Biochemist: What are the two sequences?

Structural biologist: The target is a DUF2255 family protein from Agrococcus, possibly a single domain: MTWQPDELAAVHGAKELEIITSRADGSLRKPVPIWHAAVDGELYVRSAYGPDSAWYRRTADAAFAHIKAGGVSADVTAEHLDEDDTVHDAIDAAMREKYGAWPESLATIVSPESRRVTLRLTPGI

The starting binder is a nanobody, numbered sequentially rather than by an antibody scheme: EVQLVESGGGLVQPGGSLRLSCAASGRGFEDYDVGWFRQAPGKGRELVASIDADDNETYYPDSVEGRFTISRDNAKRMVYLQMNSLRAEDTAVYYCAALNQRDPFRPLRYWGQGTQVTVSS

Backbone model:
């Protein structure tokens, strides 16, 4: 599935995205606010705390999460983005445009290390 | 902001046990996930245990699962790491860290100063 353009625009326009992971018994964990950006019709997220972040480990392991942003709620599949993918430059640019008011946090999110903890989120069927 | 002080490190024989403590000060400690990390000489920091703020769910990598146990006491503002069945490869400086996952605009981790654990005959 791909994002509808209006839907993705609303998601991108939100300052933060709530990511919600499921426990083994199916119950939902508390939402975690994270940073996100849309690039060329795709939605990307990165872990500010690196690979040790619980939401990142859980989302990457399940390849699935629930999200809420900009009035949109969606079930998404999550795919790891290779750190050498050329789209990372565009993701960095989008993050700088969106989050320029928070330079310390921004520096973390656009660091080379953050490229290794980047997920592409795609709407489910 | 949160400040962290580790204690309880020392010299122990293989097969032995140690309990590390992490004392926290500062506002909002109960809102942070907490992790224990270790760093052996010449290596990077490695997560060895974590505990979620909201439901106390724990995580351990395979290298320590079954031997290490993390716990927290929000009333005393303490996090503990019980280390059992210690091996020479567990020798490292151990750090606790508090992670504020509820405020993405402050992504910095708060680290303690570290406590040395040495497993040797």

Biochemist: Where does it sit?

Structural biologist: Its acidic CDR2 faces the target's Arg23, Arg29, Lys30, Arg57 and Arg58. CDR3 runs past target Tyr49 toward Glu16, Trp35 and Trp102, while framework Phe37 and Leu47 rest on target Asp52. Every structure and outcome here comes from a prediction model, with nothing measured in a lab. Each mutant is built on and compared with the incumbent, the best design so far.

Biochemist: What about Leu99→Pro with Arg109→Lys, in CDR3?

Structural biologist: Both original residues lie against target Tyr49, and Arg109 hydrogen-bonds to its backbone. The mutant is predicted to bind far worse. The model cannot place it reliably; proline may distort the loop, but the changes aren't separable.

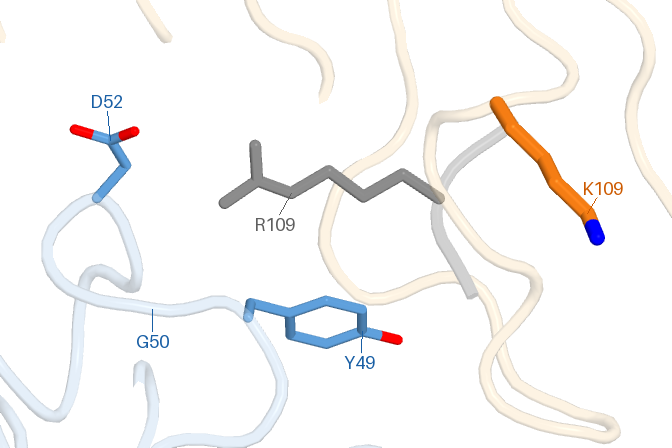
Arg109→Lys laid onto the earlier pose near target Tyr49, Gly50 and Asp52, with the old side chain gray, the new orange and the target blue. Only one of the repeated predictions is pictured each time, with dashes for its possible hydrogen bonds; the text goes by what most predictions agree on, which may be fewer bonds.

Biochemist: And Pro104→Ile?

Structural biologist: That CDR3 proline sits on target Pro33, Ile34 and Trp35. Predicted binding is about the same, so proline stays. Isoleucine keeps those contacts and reaches target Glu16, suggesting either nonpolar shape fits.

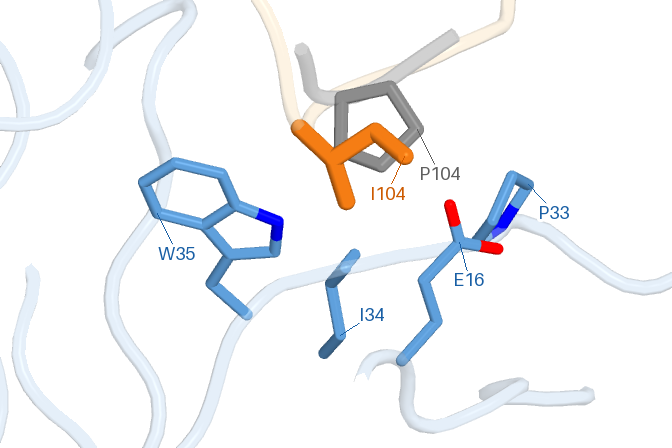
Pro104→Ile beside target Glu16, Pro33, Ile34 and Trp35.

Biochemist: Suppose we combine Asp52→Ser, Tyr59→Leu and Arg102→Leu.

Structural biologist: In CDR2, Asp52 forms a salt bridge with target Arg58, and Tyr59 leans on target Arg57. CDR3's Arg102 sits near the similarly charged target Lys30. This mutant comes out far behind in the prediction, with no dependable binding pose. Losing the bridge may outweigh any relief from repulsion.

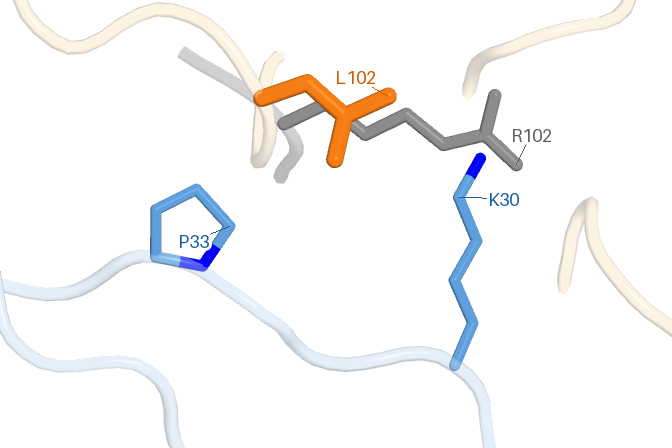
Arg102→Leu with target Lys30 and Pro33.

Biochemist: What about Asp52→Phe, Gln101→Leu and Arg102→Ala?

Structural biologist: Asp52 and Arg102 start as just described, and CDR3's Gln101 touches target Tyr49. By the model, the mutant is much less likely to bind. Its placement is uncertain, and with several polar groups gone together, none can be singled out.

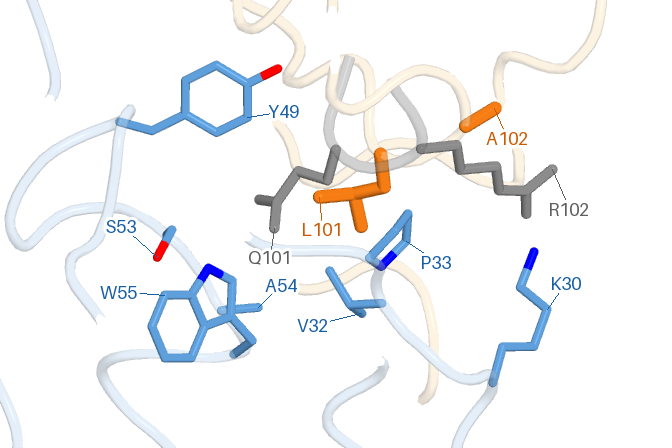
Gln101→Leu and Arg102→Ala near target Lys30, Pro33, Tyr49 and Ala54.

Biochemist: How does Tyr59→Asn fare alone?

Structural biologist: It replaces the ring lying against target Arg57, and is expected to reduce affinity. Asparagine still touches that arginine, and binder Asp54 and Asp55 even gain salt bridges. The contacts don't explain the loss, though tyrosine's particular shape may cover the arginine better.

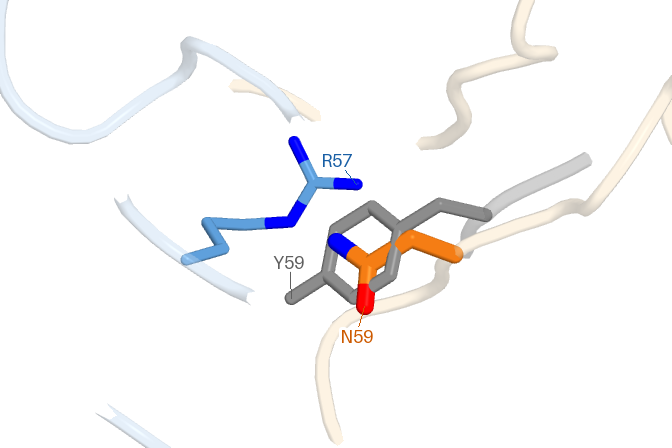
Tyr59→Asn against target Arg57.

Biochemist: Take Asp55→Gly, Leu99→His and Phe105→Trp.

Structural biologist: CDR2's Asp55 pairs with target Arg23, and Leu99 contacts target Tyr49. CDR3's Phe105 nestles among target Lys15, Glu16, Trp35 and Trp102. The mutant is expected to be a far weaker binder, and the model finds no convincing arrangement. Lost charge, added polarity or crowding could each contribute.

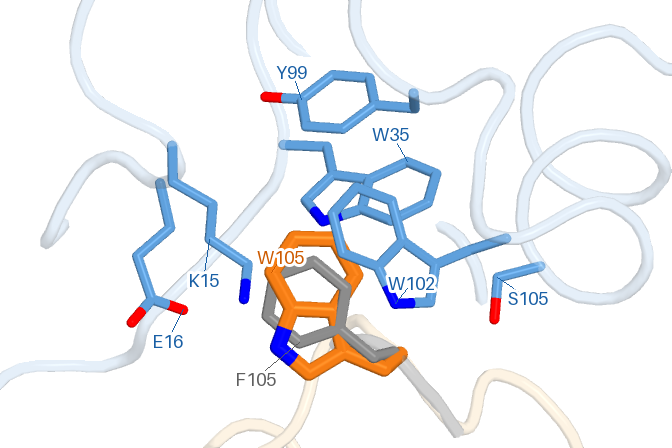
Phe105→Trp among target Lys15, Glu16, Trp35 and Trp102.

Biochemist: And Phe105→Tyr by itself?

Structural biologist: Besides filling that pocket, Phe105 makes a backbone hydrogen bond to target Ser105. The mutant is predicted to bind better and becomes the incumbent. Tyrosine keeps the packing and hydrogen-bonds to target Glu16, so its hydroxyl probably adds a polar anchor to a ring that already fits. The Ser105 bond passes to binder Pro104, and binder Arg102 gains one to the backbone of target Pro31.

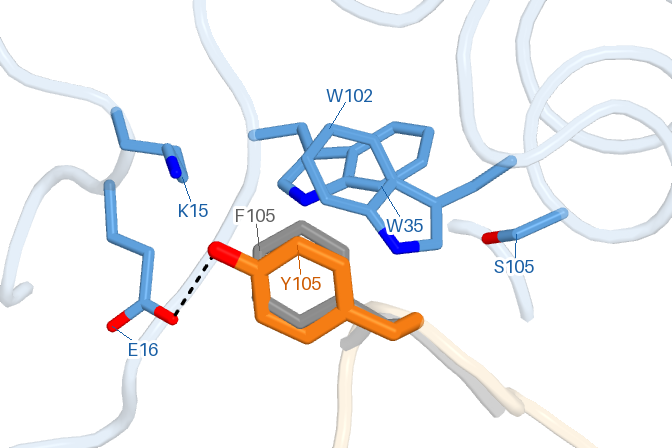
Phe105→Tyr with target Lys15, Glu16, Trp35, Trp102 and Ser105.

Biochemist: What does Ser50→Leu do?

Structural biologist: This CDR2 serine only grazes target Arg57. The mutant comes out behind in the prediction. Leucine merely brushes target Asp52, Ala54 and Arg57, perhaps bringing greasy bulk to a polar spot without useful packing. New salt bridges from binder Asp54 and Asp55 don't compensate.

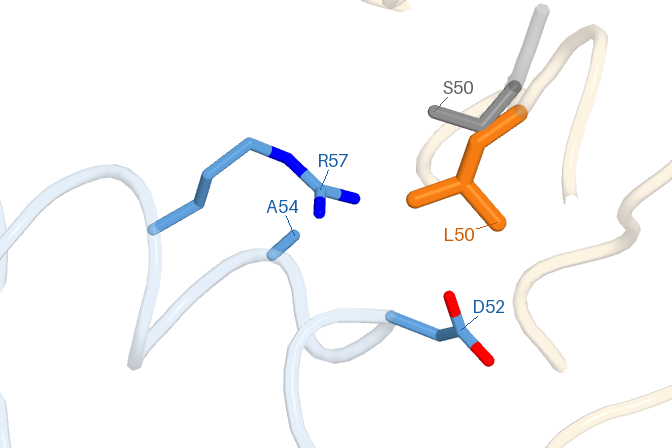
Ser50→Leu near target Asp52, Ala54 and Arg57.

Biochemist: And Pro107→Ala?

Structural biologist: Pro107, in CDR3, rests on target Ala48, Tyr49 and Ser105. Expected affinity is essentially unchanged, and the incumbent stands. That packing disappears, as does a bridge from binder Arg109 to target Asp52, but new backbone hydrogen bonds to target Ser105 may offset the losses.

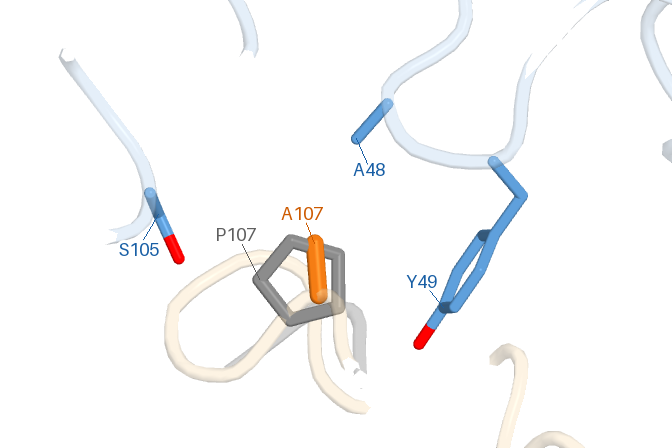
Pro107→Ala beside target Ala48, Tyr49 and Ser105.

Biochemist: Consider Asp52→Glu, Gln101→Glu and Arg109→Trp.

Structural biologist: Asp52 pairs with target Arg58, and Gln101 now hydrogen-bonds to the backbone of target Ala54. Arg109 engages target Tyr49 and Asp52. The model rates this mutant more likely to bind, so all three changes carry forward. Glu52 keeps its bridge, while Glu101 keeps its hydrogen bond and packs against target Val32 and Tyr49. Trp109 retains the Tyr49 backbone bond and lies on target Asp52, and binder Asp103 gains a backbone bond to Tyr49. Glu101's charge may suit the backbone NH groups where a target helix begins, but the credit can't be divided.

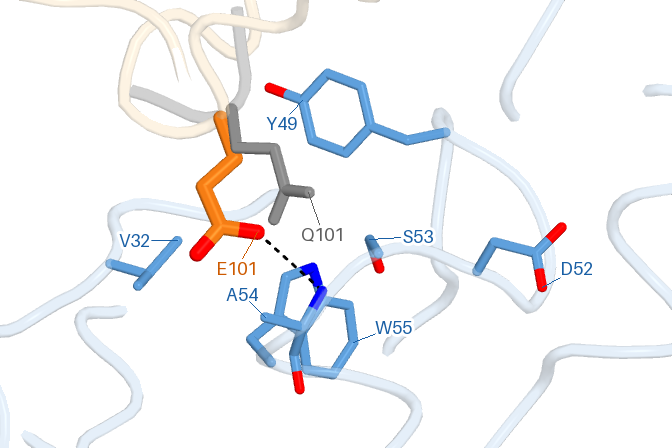
Gln101→Glu among target Val32, Tyr49, Ser53, Ala54 and Trp55.

Biochemist: What happens with Asp103→Gly and Tyr105→Gln?

Structural biologist: CDR3's Asp103 has that backbone bond to target Tyr49, and Tyr105 contacts target Glu16, Trp35 and Trp102. The pair is expected to reduce affinity sharply. Glycine makes no lasting contact; glutamine still hydrogen-bonds to Glu16 but leaves Trp102. That bond is probably insufficient without the ring, though glycine may also loosen the loop.

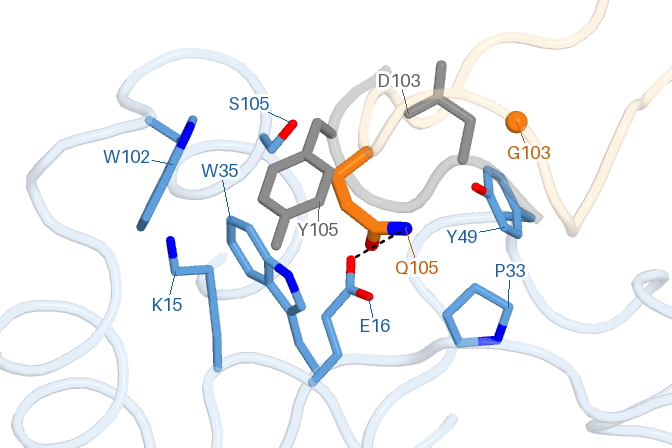
Tyr105→Gln and Asp103→Gly near target Glu16, Trp35, Tyr49 and Trp102.

Biochemist: How about Leu99→Phe with Leu108→Arg?

Structural biologist: In CDR3, Leu99 lies against target Tyr49, which Leu108 hardly reaches. This mutant is expected to be a stronger binder and takes over as incumbent. Phe99 stays on Tyr49, and Arg108 forms a salt bridge with target Glu104. Ring-to-ring packing, the new charge pair or both could be responsible.

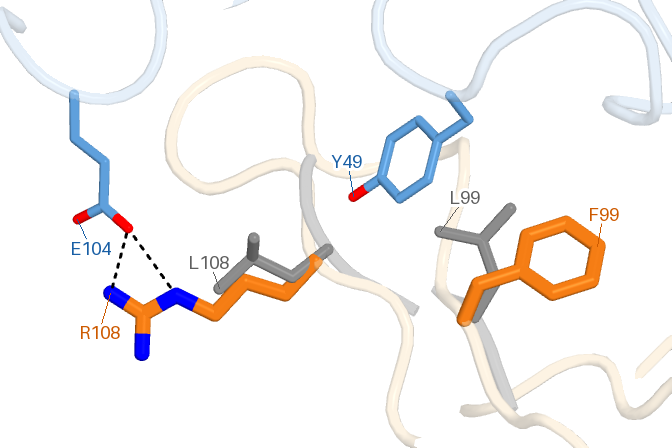
Leu99→Phe and Leu108→Arg with target Tyr49 and Glu104.

Biochemist: And Ser50→Glu, Asn100→Ile and Asp103→Ile?

Structural biologist: Ser50 skims target Arg57, while CDR3's Asn100 and Asp103 make backbone hydrogen bonds with target Tyr49. Binding is predicted to be much worse, and no trustworthy pose emerges. Branched isoleucines might disturb the loop's shape, or glutamate might crowd position 50.

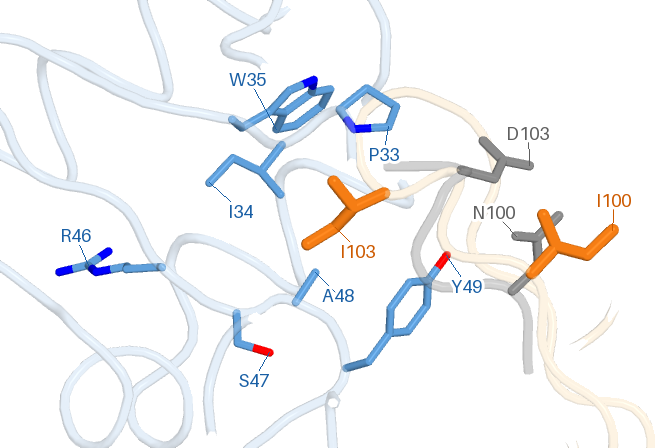
Asp103→Ile and Asn100→Ile near target Pro33, Trp35, Ala48 and Tyr49.

Biochemist: What of Phe99→Ile, Arg102→Lys and Tyr105→Arg?

Structural biologist: Phe99 touches target Tyr49, Arg102 rests on target Pro33, and Tyr105 occupies its pocket. The mutant is less likely to bind, by the model. Isoleucine keeps Tyr49, lysine scarcely reaches Pro33, and arginine retains only target Trp102. Binder Glu101 also loses contacts with target Ala54 and Trp55. The poorly filled pocket is one plausible cause.

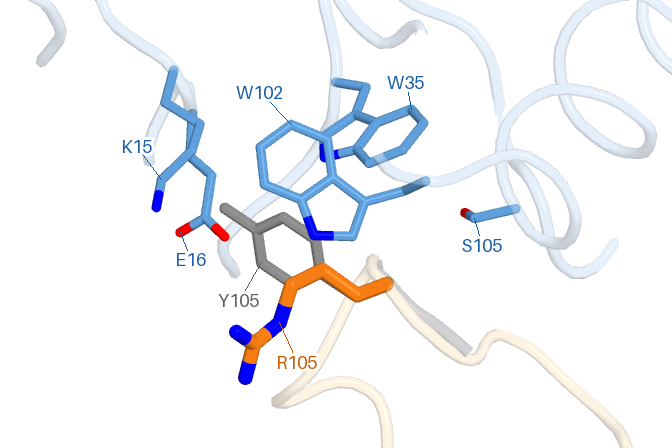
Tyr105→Arg with target Lys15, Glu16, Trp35 and Trp102.

Biochemist: Suppose we make Glu101→Gln and Arg108→Pro.

Structural biologist: Glu101 packs against target Tyr49, Ser53, Ala54 and Trp55, hydrogen-bonding to the backbone of the last two. Arg108 pairs with target Glu104. The prediction puts this mutant far behind. Glutamine touches only target Val32, and proline trades the bridge for packing on target Ala48 and Tyr49. Both charges may matter, though proline could also reshape the loop.

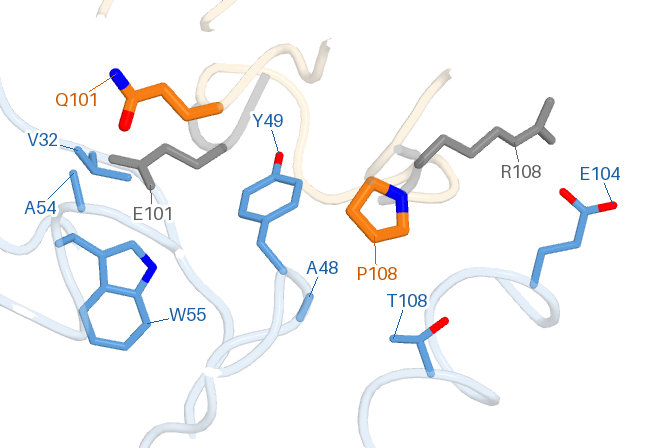
Glu101→Gln and Arg108→Pro near target Val32, Tyr49, Ala54, Trp55 and Glu104.

Biochemist: And Tyr59→Trp, Arg102→Tyr and Pro107→Thr?

Structural biologist: Tyr59 contacts target Arg57, Arg102 target Pro33, and Pro107 target Ala48, Tyr49, Ser105 and Thr108. A weaker binder is expected. Tryptophan keeps Arg57, tyrosine spreads over target Lys30, Val32 and Pro33, and threonine hydrogen-bonds to target Ser105. However, binder Glu101 loses Tyr49 and Ala54, which may cost more than the additions bring.

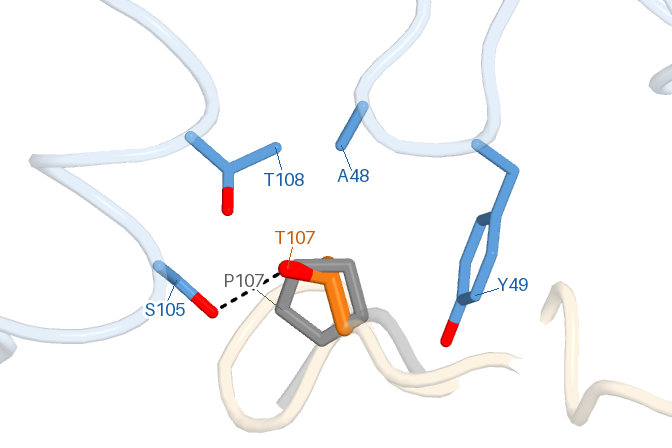
Pro107→Thr beside target Ala48, Tyr49, Ser105 and Thr108.

Biochemist: How do Asp54→Glu and Glu101→Leu fare?

Structural biologist: CDR2's Asp54 touches target Lys30, and Glu101 holds the backbone of target Ala54 and Trp55. The mutant is predicted to bind far worse. Glu54 preserves its contact, whereas Leu101 keeps only target Tyr49, and binder Arg102 ends up near the positive Lys30. Leucine's side chain cannot accept hydrogen bonds, making it the likelier cause.

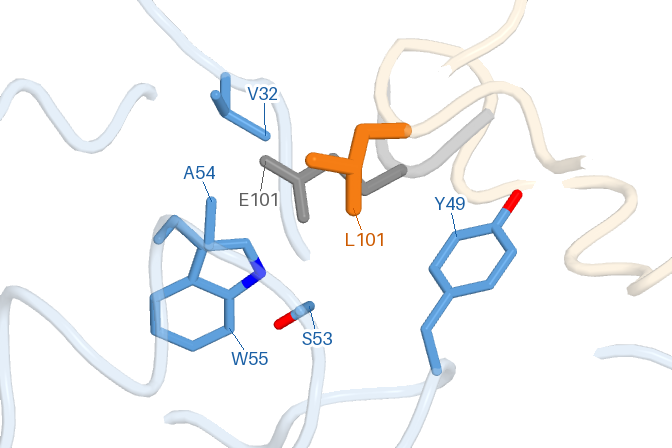
Glu101→Leu among target Val32, Tyr49, Ser53, Ala54 and Trp55.

Biochemist: What about Glu52→Lys with Asp55→Tyr?

Structural biologist: These acids form salt bridges with target Arg58 and Arg23, respectively. The changes are expected to reduce affinity. Lysine puts positive charge beside Arg58, and tyrosine simply lies against Arg23, so poorer charge matching is the likely reason.

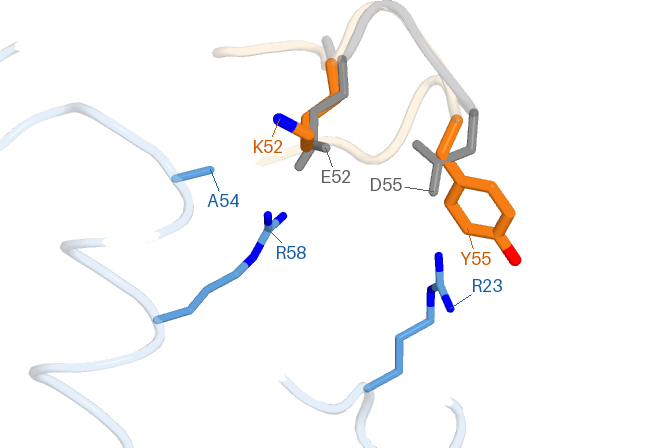
Glu52→Lys and Asp55→Tyr with target Arg23, Ala54 and Arg58.

Biochemist: Which design is best overall?

Structural biologist: The one carrying Asp52→Glu, Leu99→Phe, Gln101→Glu, Phe105→Tyr, Leu108→Arg and Arg109→Trp. It is predicted to bind far better than the start, with a confidently modelled interface: EVQLVESGGGLVQPGGSLRLSCAASGRGFEDYDVGWFRQAPGKGRELVASIEADDNETYYPDSVEGRFTISRDNAKRMVYLQMNSLRAEDTAVYYCAAFNERDPYRPRWYWGQGTQVTVSS

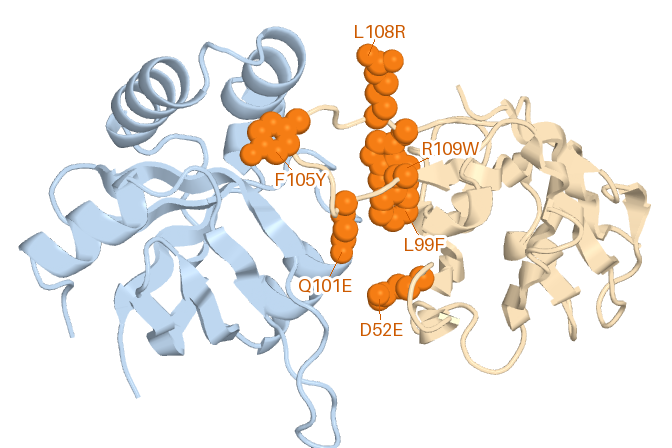
The final complex, with the target pale blue, the binder pale orange and side chains that differ from the start as orange spheres.

Biochemist: So what does this target want from a binder?

Structural biologist: The predictions favor acids at binder positions 52, 55 and 57 facing the target's arginines, and tyrosine at 59 against target Arg57. In CDR3 they favor tyrosine at 105, packing against target Trp35 and Trp102 while hydrogen-bonding to Glu16, and glutamate at 101 for the target's Ala54 and Trp55 backbone. The best design also surrounds target Tyr49 with aromatics at binder 99 and 109 and backbone hydrogen bonds, and offers arginine at 108 to target Glu104. Apart from the tyrosines, these preferences rest on combined changes or modelled contacts alone.

Binder position 104 tolerates isoleucine, and 107 alanine. The predictions argue against bulk at 50, removing or reversing CDR2's negative charges, losing the ring at 105 or the carboxylate at 101, and adding proline at 99 or 108.